# Side-chain swaps in a minibinder against a Desulfovibrionaceae universal stress family protein

Target sequence: MTLSLAEPGTPGKRLTGRLCEFFIIGPWFALTTAAESKFMERILVGIDASHPFWEALDRALCLGPRIQARVSVLVVFPPNEGQGGEAGQAILRRVESEIAAAATTGATVELFVTEGRFDQAMVSAAGQLKTTLLVAAATGRDEQGGERETENLGRILAGVDCRVELVSPKRRLEPKKDGL

Starting minibinder: MRHIYMRELDKEKIINLMRILLGADESEEMDLEIVEKESDDEMTMVLRSESGNFRLNVKYDEELDRYDIEIEEL

Here is the predicted structure of the unmutated complex.
């Protein structure tokens, strides 16, 4: 199963459905597997359709080629709004446009769309996709302000065991207000 | 022990991150202090709060333009 070893668009993965048959062969393979767990990154970034945060998507798409990572973009719609409205379609068009642009620079990107709670969808996707880096919005009451956004981030941080990169809503013009 | 990356490092963002990680509300006082600073790119902070005390080991990654924050409970 060369085909079952590698899903379309993901060459050279498992030689059997079970996870890792060809990964067991020889010292080359064993070393590659160990180095691969350090060097093969899988980025997950979410877009909450109710409150999209585009800077996180931009960062994830930029990082992907730089750390040789597959980027998974998950767009989550509220259950009662779905993707059928004009606002939902605008979000999808923007996501698809940014993915297409990133692909021209060598990024390997997948797009997933689901309905549900943003925090639960992100935690579930991180587990299912074997995410190694989750890119998410940093929250600050002064600029972002939502208790809901703070609670979502808290539940995501508690629910995933991968590394997380927090992206600020926008860069401050003067870098030195805080003195760190 | 937890690793968090941040694109920008400032006191307010670090305290907010710790509130989220600890499940603490805004009424809980938190004191963040730099206890060692080897360079502008590498430092150790201690956060003290009712929910616990933590050491934050911070290193800046110039290649990826982000701070790697390792958080340990004391």
């Amino acid at each position: 199963m060369t085909l079952s070893l590698a899903e379309p668009g993901t060459p050279g993965k498992r030689l059997t459905g079970r996870l890792c048959e060809f990964f067991i062969i020889g010292p080359w393979f064993a070393l590659t597997t160990a180095a691969e767990s350090k060097f093969m990154e899988r980025i997950l970034v979410g877009i909450d359709a109710s409150h999209p945060f585009w800077e996180a998507l931009d960062r994830a798409l930029c990082l992907g080629p730089r750390i040789q990572a597959r980027v998974s973009v998950l767009v989550v719609f509220p259950p009662n709004e779905g993707q059928g409205g004009e606002a939902g379609q605008a979000i999808l068009r923007r996501v698809e446009s940014e993915i297409a642009a990133a692909a021209t620079t060598g990024a390997t990107v997948e797009l997933f769309v689901t309905e549900g709670r943003f925090d639960q969808a992100m935690v579930s996707a991180a587990g299912q996709l074997k995410t190694t880096l989750l890119v998410a919005a940093a929250t600050g009451r002064d600029e972002q302000g939502g208790e809901r956004e703070t609670e979502n981030l808290g539940r995501i941080l508690a629910g995933v065991d991968c590394r997380v990169e927090l992206v600020s809503p926008k860069r401050r013009l003067e870098p030195k207000k805080d003195g760190l | 022990m937890r690793h968090i990356y941040m694109r920008e490092l400032d006191k307010e963002k670090i305290i907010n991150l710790m509130r989220i990680l600890l499940g603490a509300d805004e009424s809980e006082e938190m004191d963040l202090e730099i206890v060692e600073k080897e360079s502008d790119d590498e430092m150790t902070m201690v956060l003290r709060s009712e929910s616990g005390n933590f050491r934050l080991n911070v290193k800046y990654d110039e290649e990826l333009d982000r701070y790697d924050i390792e958080i340990e409970e004391l």

All structures and outcomes here are computed predictions, and none has been confirmed by experiment.

## Arginine 7 to leucine, lysine 13 to tyrosine, leucine 64 to lysine

Binder Arg7, just past the first strand, packs against target Arg59 despite their like charges. Binder Lys13, in the first helix, grazes target Ser168, and loop residue Leu64 rests on target Ile67.

This candidate is predicted to bind far more loosely than the parent sequence. Leu7 and Lys64 keep the old packing partners and Tyr13 leans on target Ser168 and Lys170, but the pose shifts. Removing a charge repulsion evidently does not ensure a gain.

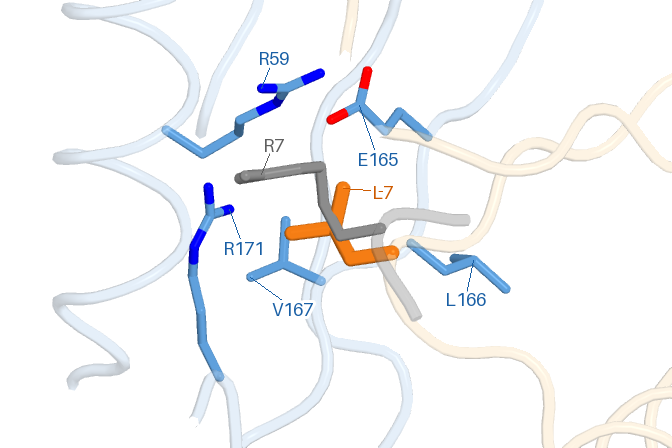
Arginine 7 to leucine near target Arg59 and Val167, with the old side chain gray, the new one orange and target residues blue. These views use one predicted model apiece and draw its polar contacts as dashes; the text counts only contacts that most of the models share.

## Tyrosine 5 to aspartate, arginine 7 to glutamate, asparagine 16 to lysine

Binder Tyr5 pairs its backbone with target Val164 and Leu166, while its side chain covers target Leu133, Arg163 and Glu165 and hydrogen-bonds to Arg163. Binder Arg7 lies against target Arg59, and helical Asn16 hydrogen-bonds to target Thr139.

The computed result is a regression from the parent sequence. Asp5 and Glu7 form salt bridges with target Arg163 and Arg59, respectively, but Glu7 also approaches target Glu165. The Leu133 packing and Thr139 bonds disappear, probably costing more than the bridges return.

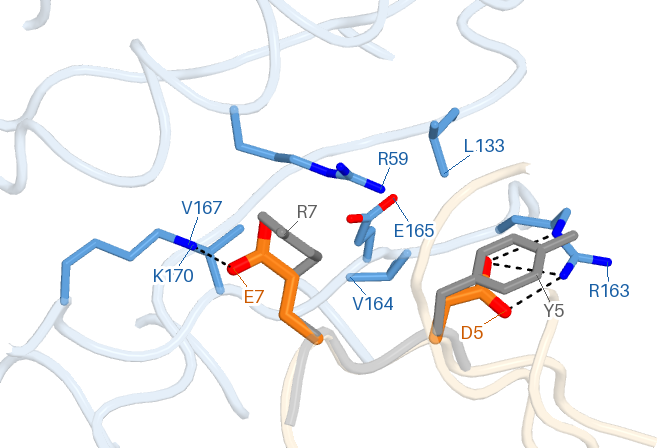
Tyrosine 5 to aspartate and arginine 7 to glutamate near target Arg59, Arg163 and Glu165.

## Arginine 2 to tryptophan, isoleucine 20 to tyrosine, glutamate 26 to glutamine

Binder Arg2 hydrogen-bonds to the backbone of target Leu157, and helical Ile20 packs against target Thr150 and Leu153. Binder Glu26, in a loop, has no lasting partner.

Predicted affinity drops sharply, and no reliable pose emerges. Tryptophan lacks arginine's flexible reach, and tyrosine may fit poorly against the target helix, but neither can be singled out.

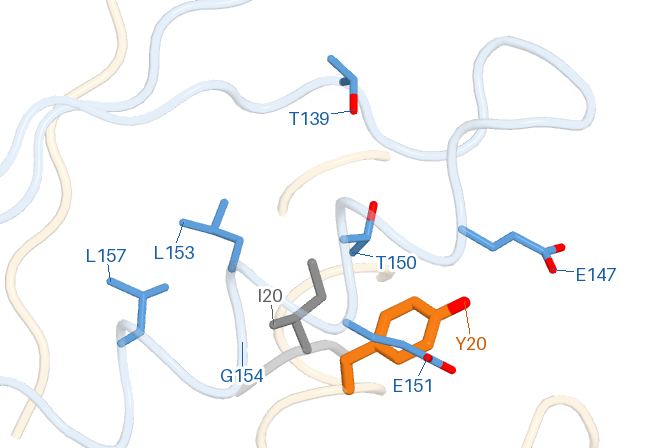
Isoleucine 20 to tyrosine near target Thr150, Leu153 and Leu157.

## Arginine 7 to lysine, glutamate 8 to threonine, leucine 64 to proline

Binder Arg7 touches target Arg59 and Val167, and neighbouring Glu8 brushes target Ser168, Lys170 and Arg171. Binder Leu64 meets target Ile67 and hydrogen-bonds through its backbone to target Arg59.

Modelled binding is much weaker, with the binder's placement uncertain. Proline restricts the backbone and could distort the loop facing target Arg59.

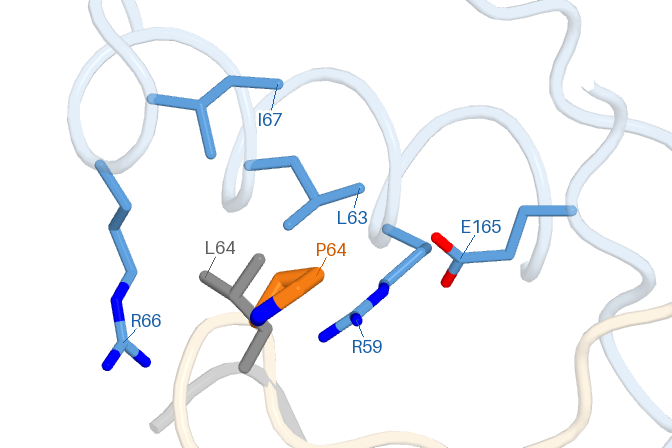
Leucine 64 to proline, overlaid on the parent's pose, near target Arg59 and Ile67.

## Arginine 2 to methionine, arginine 7 to tyrosine

These binder arginines flank the paired strand, with Arg2 bonding to target Leu157 and the Arg7 backbone to target Leu166.

The prediction is a large step back from the parent sequence. Met2 only skims Leu157, and Tyr7 packs against target Arg59 and Val167 without the backbone bond. The strand may be less secure at both ends.

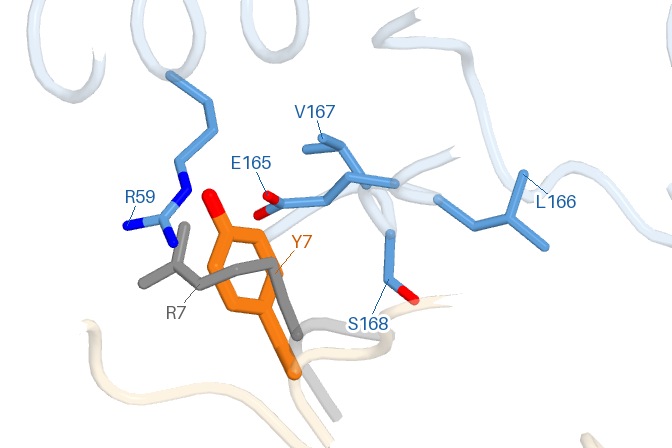
Arginine 7 to tyrosine near target Arg59, Leu166 and Val167.

## Glutamate 8 to serine, leucine 21 to methionine, lysine 37 to glutamate

Binder Glu8 lies loosely by target Ser168, and helical Leu21 packs against target Leu157. Binder Lys37, on the second strand, just reaches target Leu180.

Predicted affinity goes up, and this candidate becomes the parent sequence. Ser8 hydrogen-bonds to target Ser168, Met21 touches Leu157 only lightly, and Glu37 has no steady partner. The short hydroxyl side chain may suit this spot, though the swaps are not tested separately.

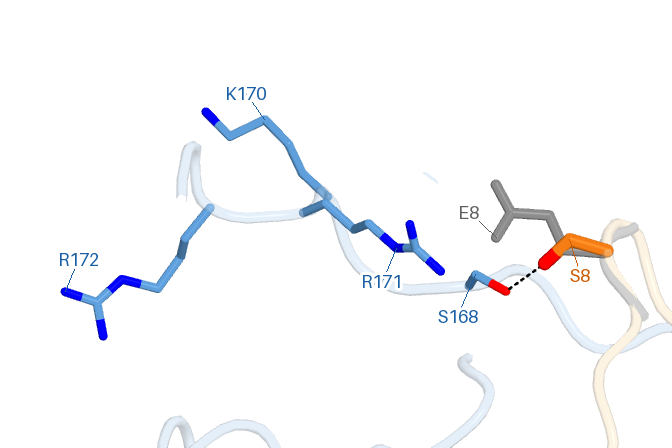
Glutamate 8 to serine near target Ser168, Lys170 and Arg171.

## Arginine 7 to glutamine, isoleucine 20 to asparagine, leucine 64 to tryptophan

Binder Arg7 contacts target Arg59, Ile20 meets target Thr150 and Leu153, and Leu64 lies against target Arg66 and Ile67.

The candidate is expected to bind far more loosely and finds no dependable pose. Asparagine puts a polar amide where an aliphatic group packed, and tryptophan may crowd the loop.

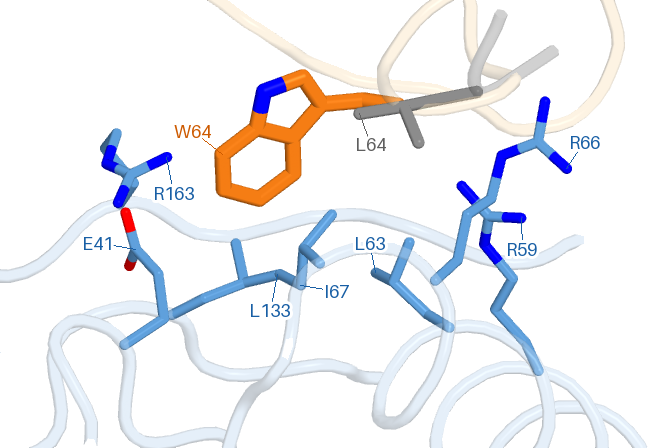
Leucine 64 to tryptophan near target Arg59, Arg66 and Ile67.

## Histidine 3 to tryptophan, tyrosine 5 to glutamate

Binder His3 and Tyr5 project from the same face of the first strand, both resting on target Arg163.

The computed outcome is a severe regression, without a trustworthy pose. Glutamate could complement that arginine, but it gives up the ring over target Leu133 and may repel target Glu165.

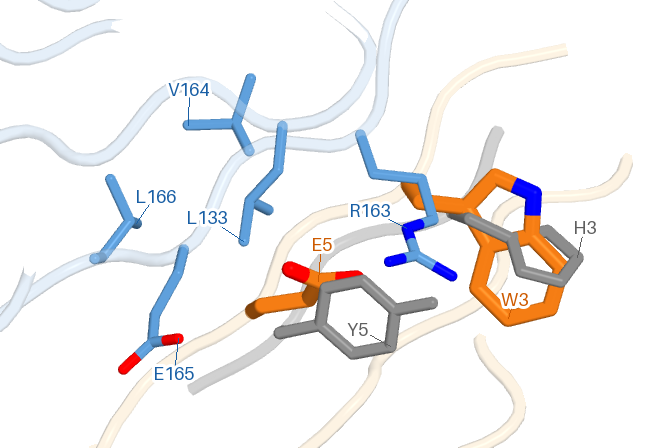
Histidine 3 to tryptophan and tyrosine 5 to glutamate near target Leu133, Arg163 and Glu165.

## Methionine 6 to phenylalanine, isoleucine 20 to phenylalanine, arginine 66 to tryptophan

Binder Met6 grazes target Leu166, and Ile20 packs against target Leu153. Binder Arg66, on the fifth strand, forms a salt bridge with target Glu165.

Predicted affinity falls steeply, and the pose is unresolved. Tryptophan cannot keep the bridge, and position 20 may prefer a compact hydrophobic side chain to a ring.

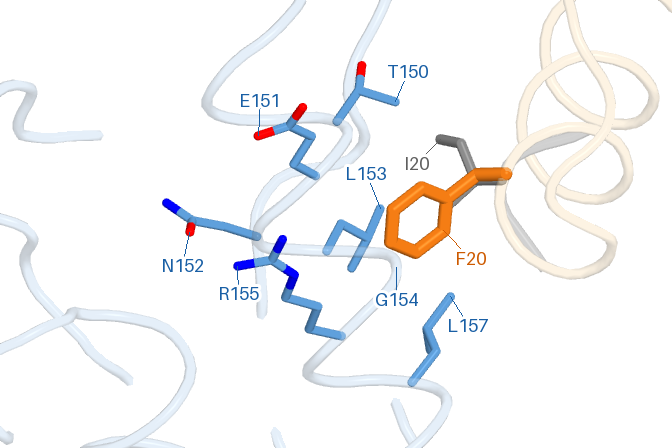
Isoleucine 20 to phenylalanine, overlaid on the parent's pose, near target Thr150, Leu153 and Leu157.

## Arginine 2 to isoleucine, tyrosine 5 to aspartate, leucine 64 to isoleucine

Binder Arg2 bonds to target Leu157, Tyr5 covers target Leu133 and Arg163, and Leu64 contacts target Ile67.

Binding is predicted to be much looser, with no settled pose. Aspartate again removes the ring. The earlier Asp5 candidate lost less, so the accompanying swaps probably matter too.

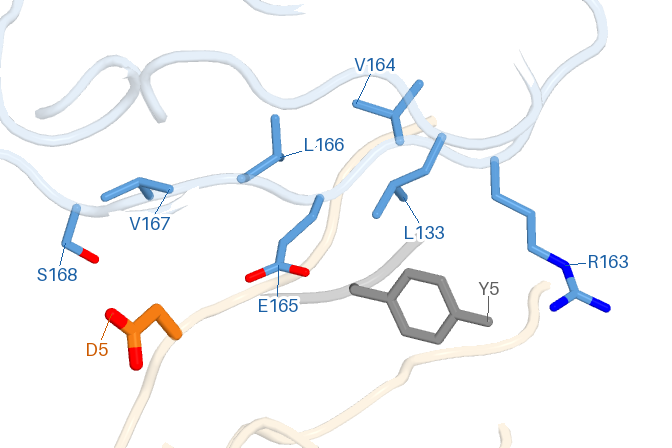
Tyrosine 5 to aspartate, overlaid on the parent's pose, near target Leu133, Arg163 and Glu165.

## Isoleucine 4 to serine, tyrosine 5 to arginine, arginine 66 to histidine

Binder Ile4 packs against target Leu166, Tyr5 against target Arg163, and binder Arg66 pairs with target Glu165.

This is a large computed regression, and the complex is poorly defined. Serine offers little hydrophobic surface, Arg5 would face a like charge, and the shorter, mostly neutral histidine is unlikely to preserve the salt bridge.

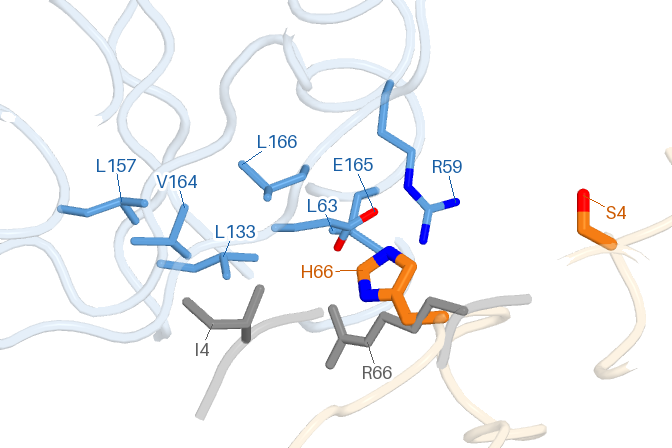
Isoleucine 4 to serine and arginine 66 to histidine, overlaid on the parent's pose, near target Glu165 and Leu166.

## Methionine 6 to lysine, aspartate 10 to threonine, lysine 11 to proline

Binder Met6 makes only glancing contact with target Leu166. Binder Asp10 and Lys11, where the loop enters the first helix, have no stable partners in the parent sequence.

Predicted affinity rises, and these swaps are carried forward. Lys6 packs against Leu166 and forms a salt bridge with target Glu143, which binder Lys13 now also touches, although binder Glu12 nears the like-charged target Asp142. Lysine's reach to this acidic loop is a plausible cause. Thr10 and Pro11 stay off the target but might steady the start of the helix.

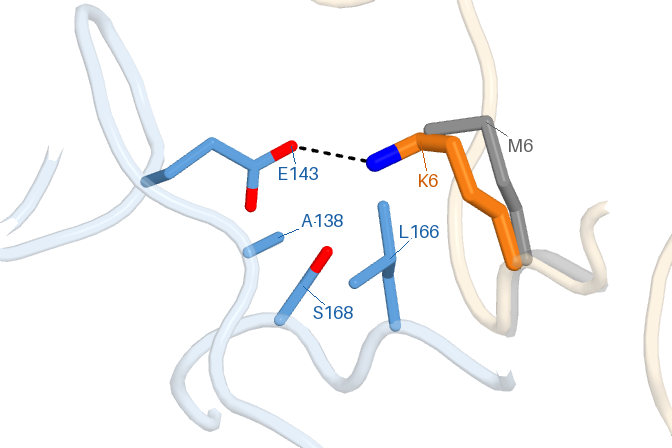
Methionine 6 to lysine near target Glu143 and Leu166.

## Leucine 9 to valine, glutamate 72 to threonine

Neither binder Leu9, in a loop, nor Glu72, on the fifth strand, holds a lasting target contact in the parent sequence.

The candidate is predicted to bind more tightly and becomes the parent sequence. Both new residues stay clear of the target, so any effect is presumably indirect. Binder Asn16 gains packing against target Gly140 and a hydrogen bond to the backbone of target Arg141. Meanwhile, target Leu166 loses its packing with binder Lys6 and its backbone bond with binder Arg7.

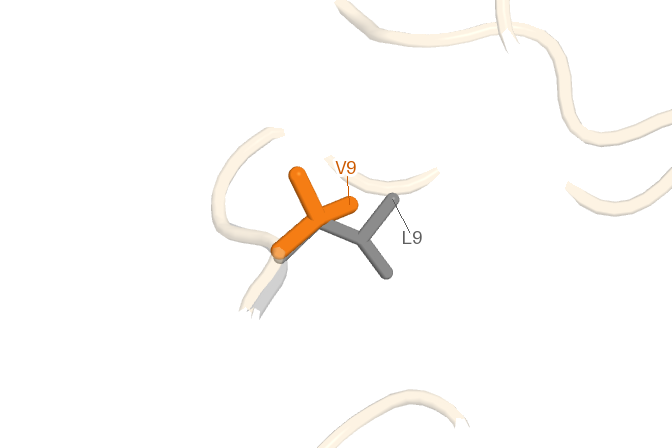
Leucine 9 to valine, with no target residue close enough to be drawn.

## Tyrosine 5 to phenylalanine, lysine 6 to methionine, serine 8 to aspartate

Binder Tyr5 hydrogen-bonds to target Arg163, Lys6 pairs with target Glu143, and Ser8 now only brushes target Ser168.

The prediction shows a major regression from the parent sequence. Phe5 keeps the packing and strand pairing but lacks the hydroxyl bond, while Asp8 remains peripheral. Met6 loses the salt bridge, and binder Lys13 and Asn16 give up contacts with the same target loop. These polar interactions probably matter, though their shares cannot be separated.

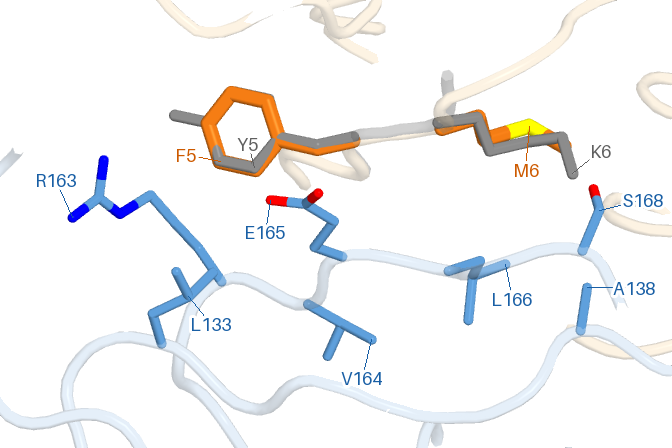
Tyrosine 5 to phenylalanine and lysine 6 to methionine near target Leu133, Arg163 and Leu166.

## Arginine 7 to tyrosine, glutamate 12 to glutamine

Binder Arg7 and Glu12 each sit near a like charge, target Arg59 and Asp142 respectively.

Predicted affinity goes down sharply. Tyr7 hydrogen-bonds to Arg59 and Gln12 barely reaches Asp142, but the pose shifts. Binder Arg2 and Asn16 lose their bonds to the backbone of target Val160 and Arg141, respectively. Arg7 may help position the binder in a way its contacts do not reveal.

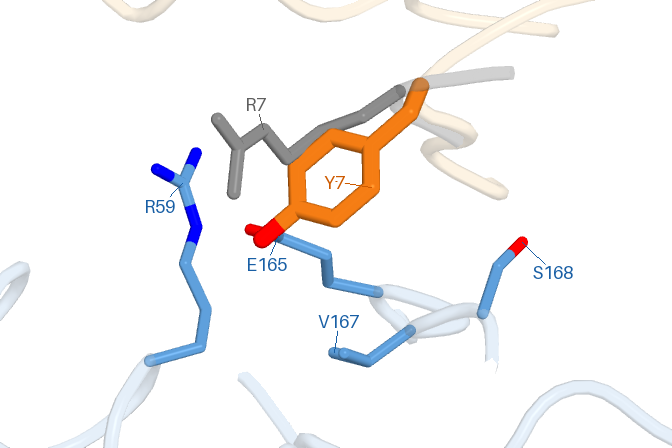
Arginine 7 to tyrosine near target Arg59 and Val167.

## Isoleucine 4 to histidine, tyrosine 5 to arginine, leucine 64 to arginine

Binder Ile4, Tyr5 and Leu64 cover target Leu166, Leu133 and Ile67, respectively.

Modelled binding is far looser, and no convincing pose is found. The swaps likely sacrifice hydrophobic packing while bringing positive charge toward target Arg163 and Arg59.

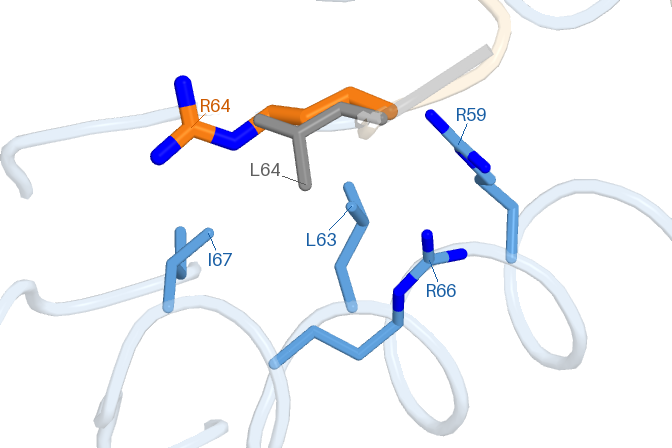
Leucine 64 to arginine, overlaid on the parent's pose, near target Arg59, Arg66 and Ile67.

## What the predictions favor

The best design is the candidate that introduced Val9 and Thr72, which also inherits Lys6, Ser8, Thr10, Pro11, Met21 and Glu37. It has a confidently modelled interface and is predicted to bind far better than the starting binder.

Final sequence: MRHIYKRSVTPEKIINLMRIMLGADESEEMDLEIVEEESDDEMTMVLRSESGNFRLNVKYDEELDRYDIEITEL

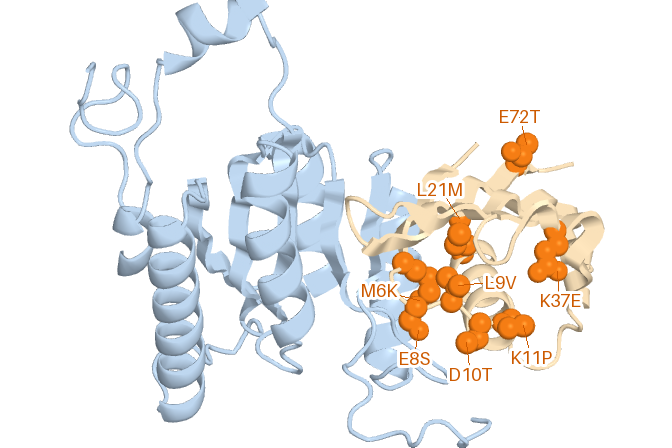
The final complex, target pale blue and binder pale orange, with side chains that differ from the start as orange spheres.

The predictions favor a binder strand paired with target Val164 and Leu166. It carries a hydrophobic Ile4 against target Leu166, and Tyr5 offers both a ring and a hydroxyl to the surface around target Arg163. Long basic side chains suit binder position 2 (target Leu157 and Val160 backbone), position 6 (target Glu143) and position 66 (target Glu165). The amide of binder Asn16 suits the backbone of the target's Thr139 to Arg141 loop, while aliphatic Ile20 and Leu64 suit the target helices at Leu153 and Ile67.

The predictions disfavor charge at binder position 5, rings or polar groups at position 20, and replacing Leu64 or Arg7, even though Arg7 faces a like charge. Because swaps always come in groups, these preferences remain inferences. The computed gains come from changing lightly engaged or non-contacting positions while keeping the central side chains.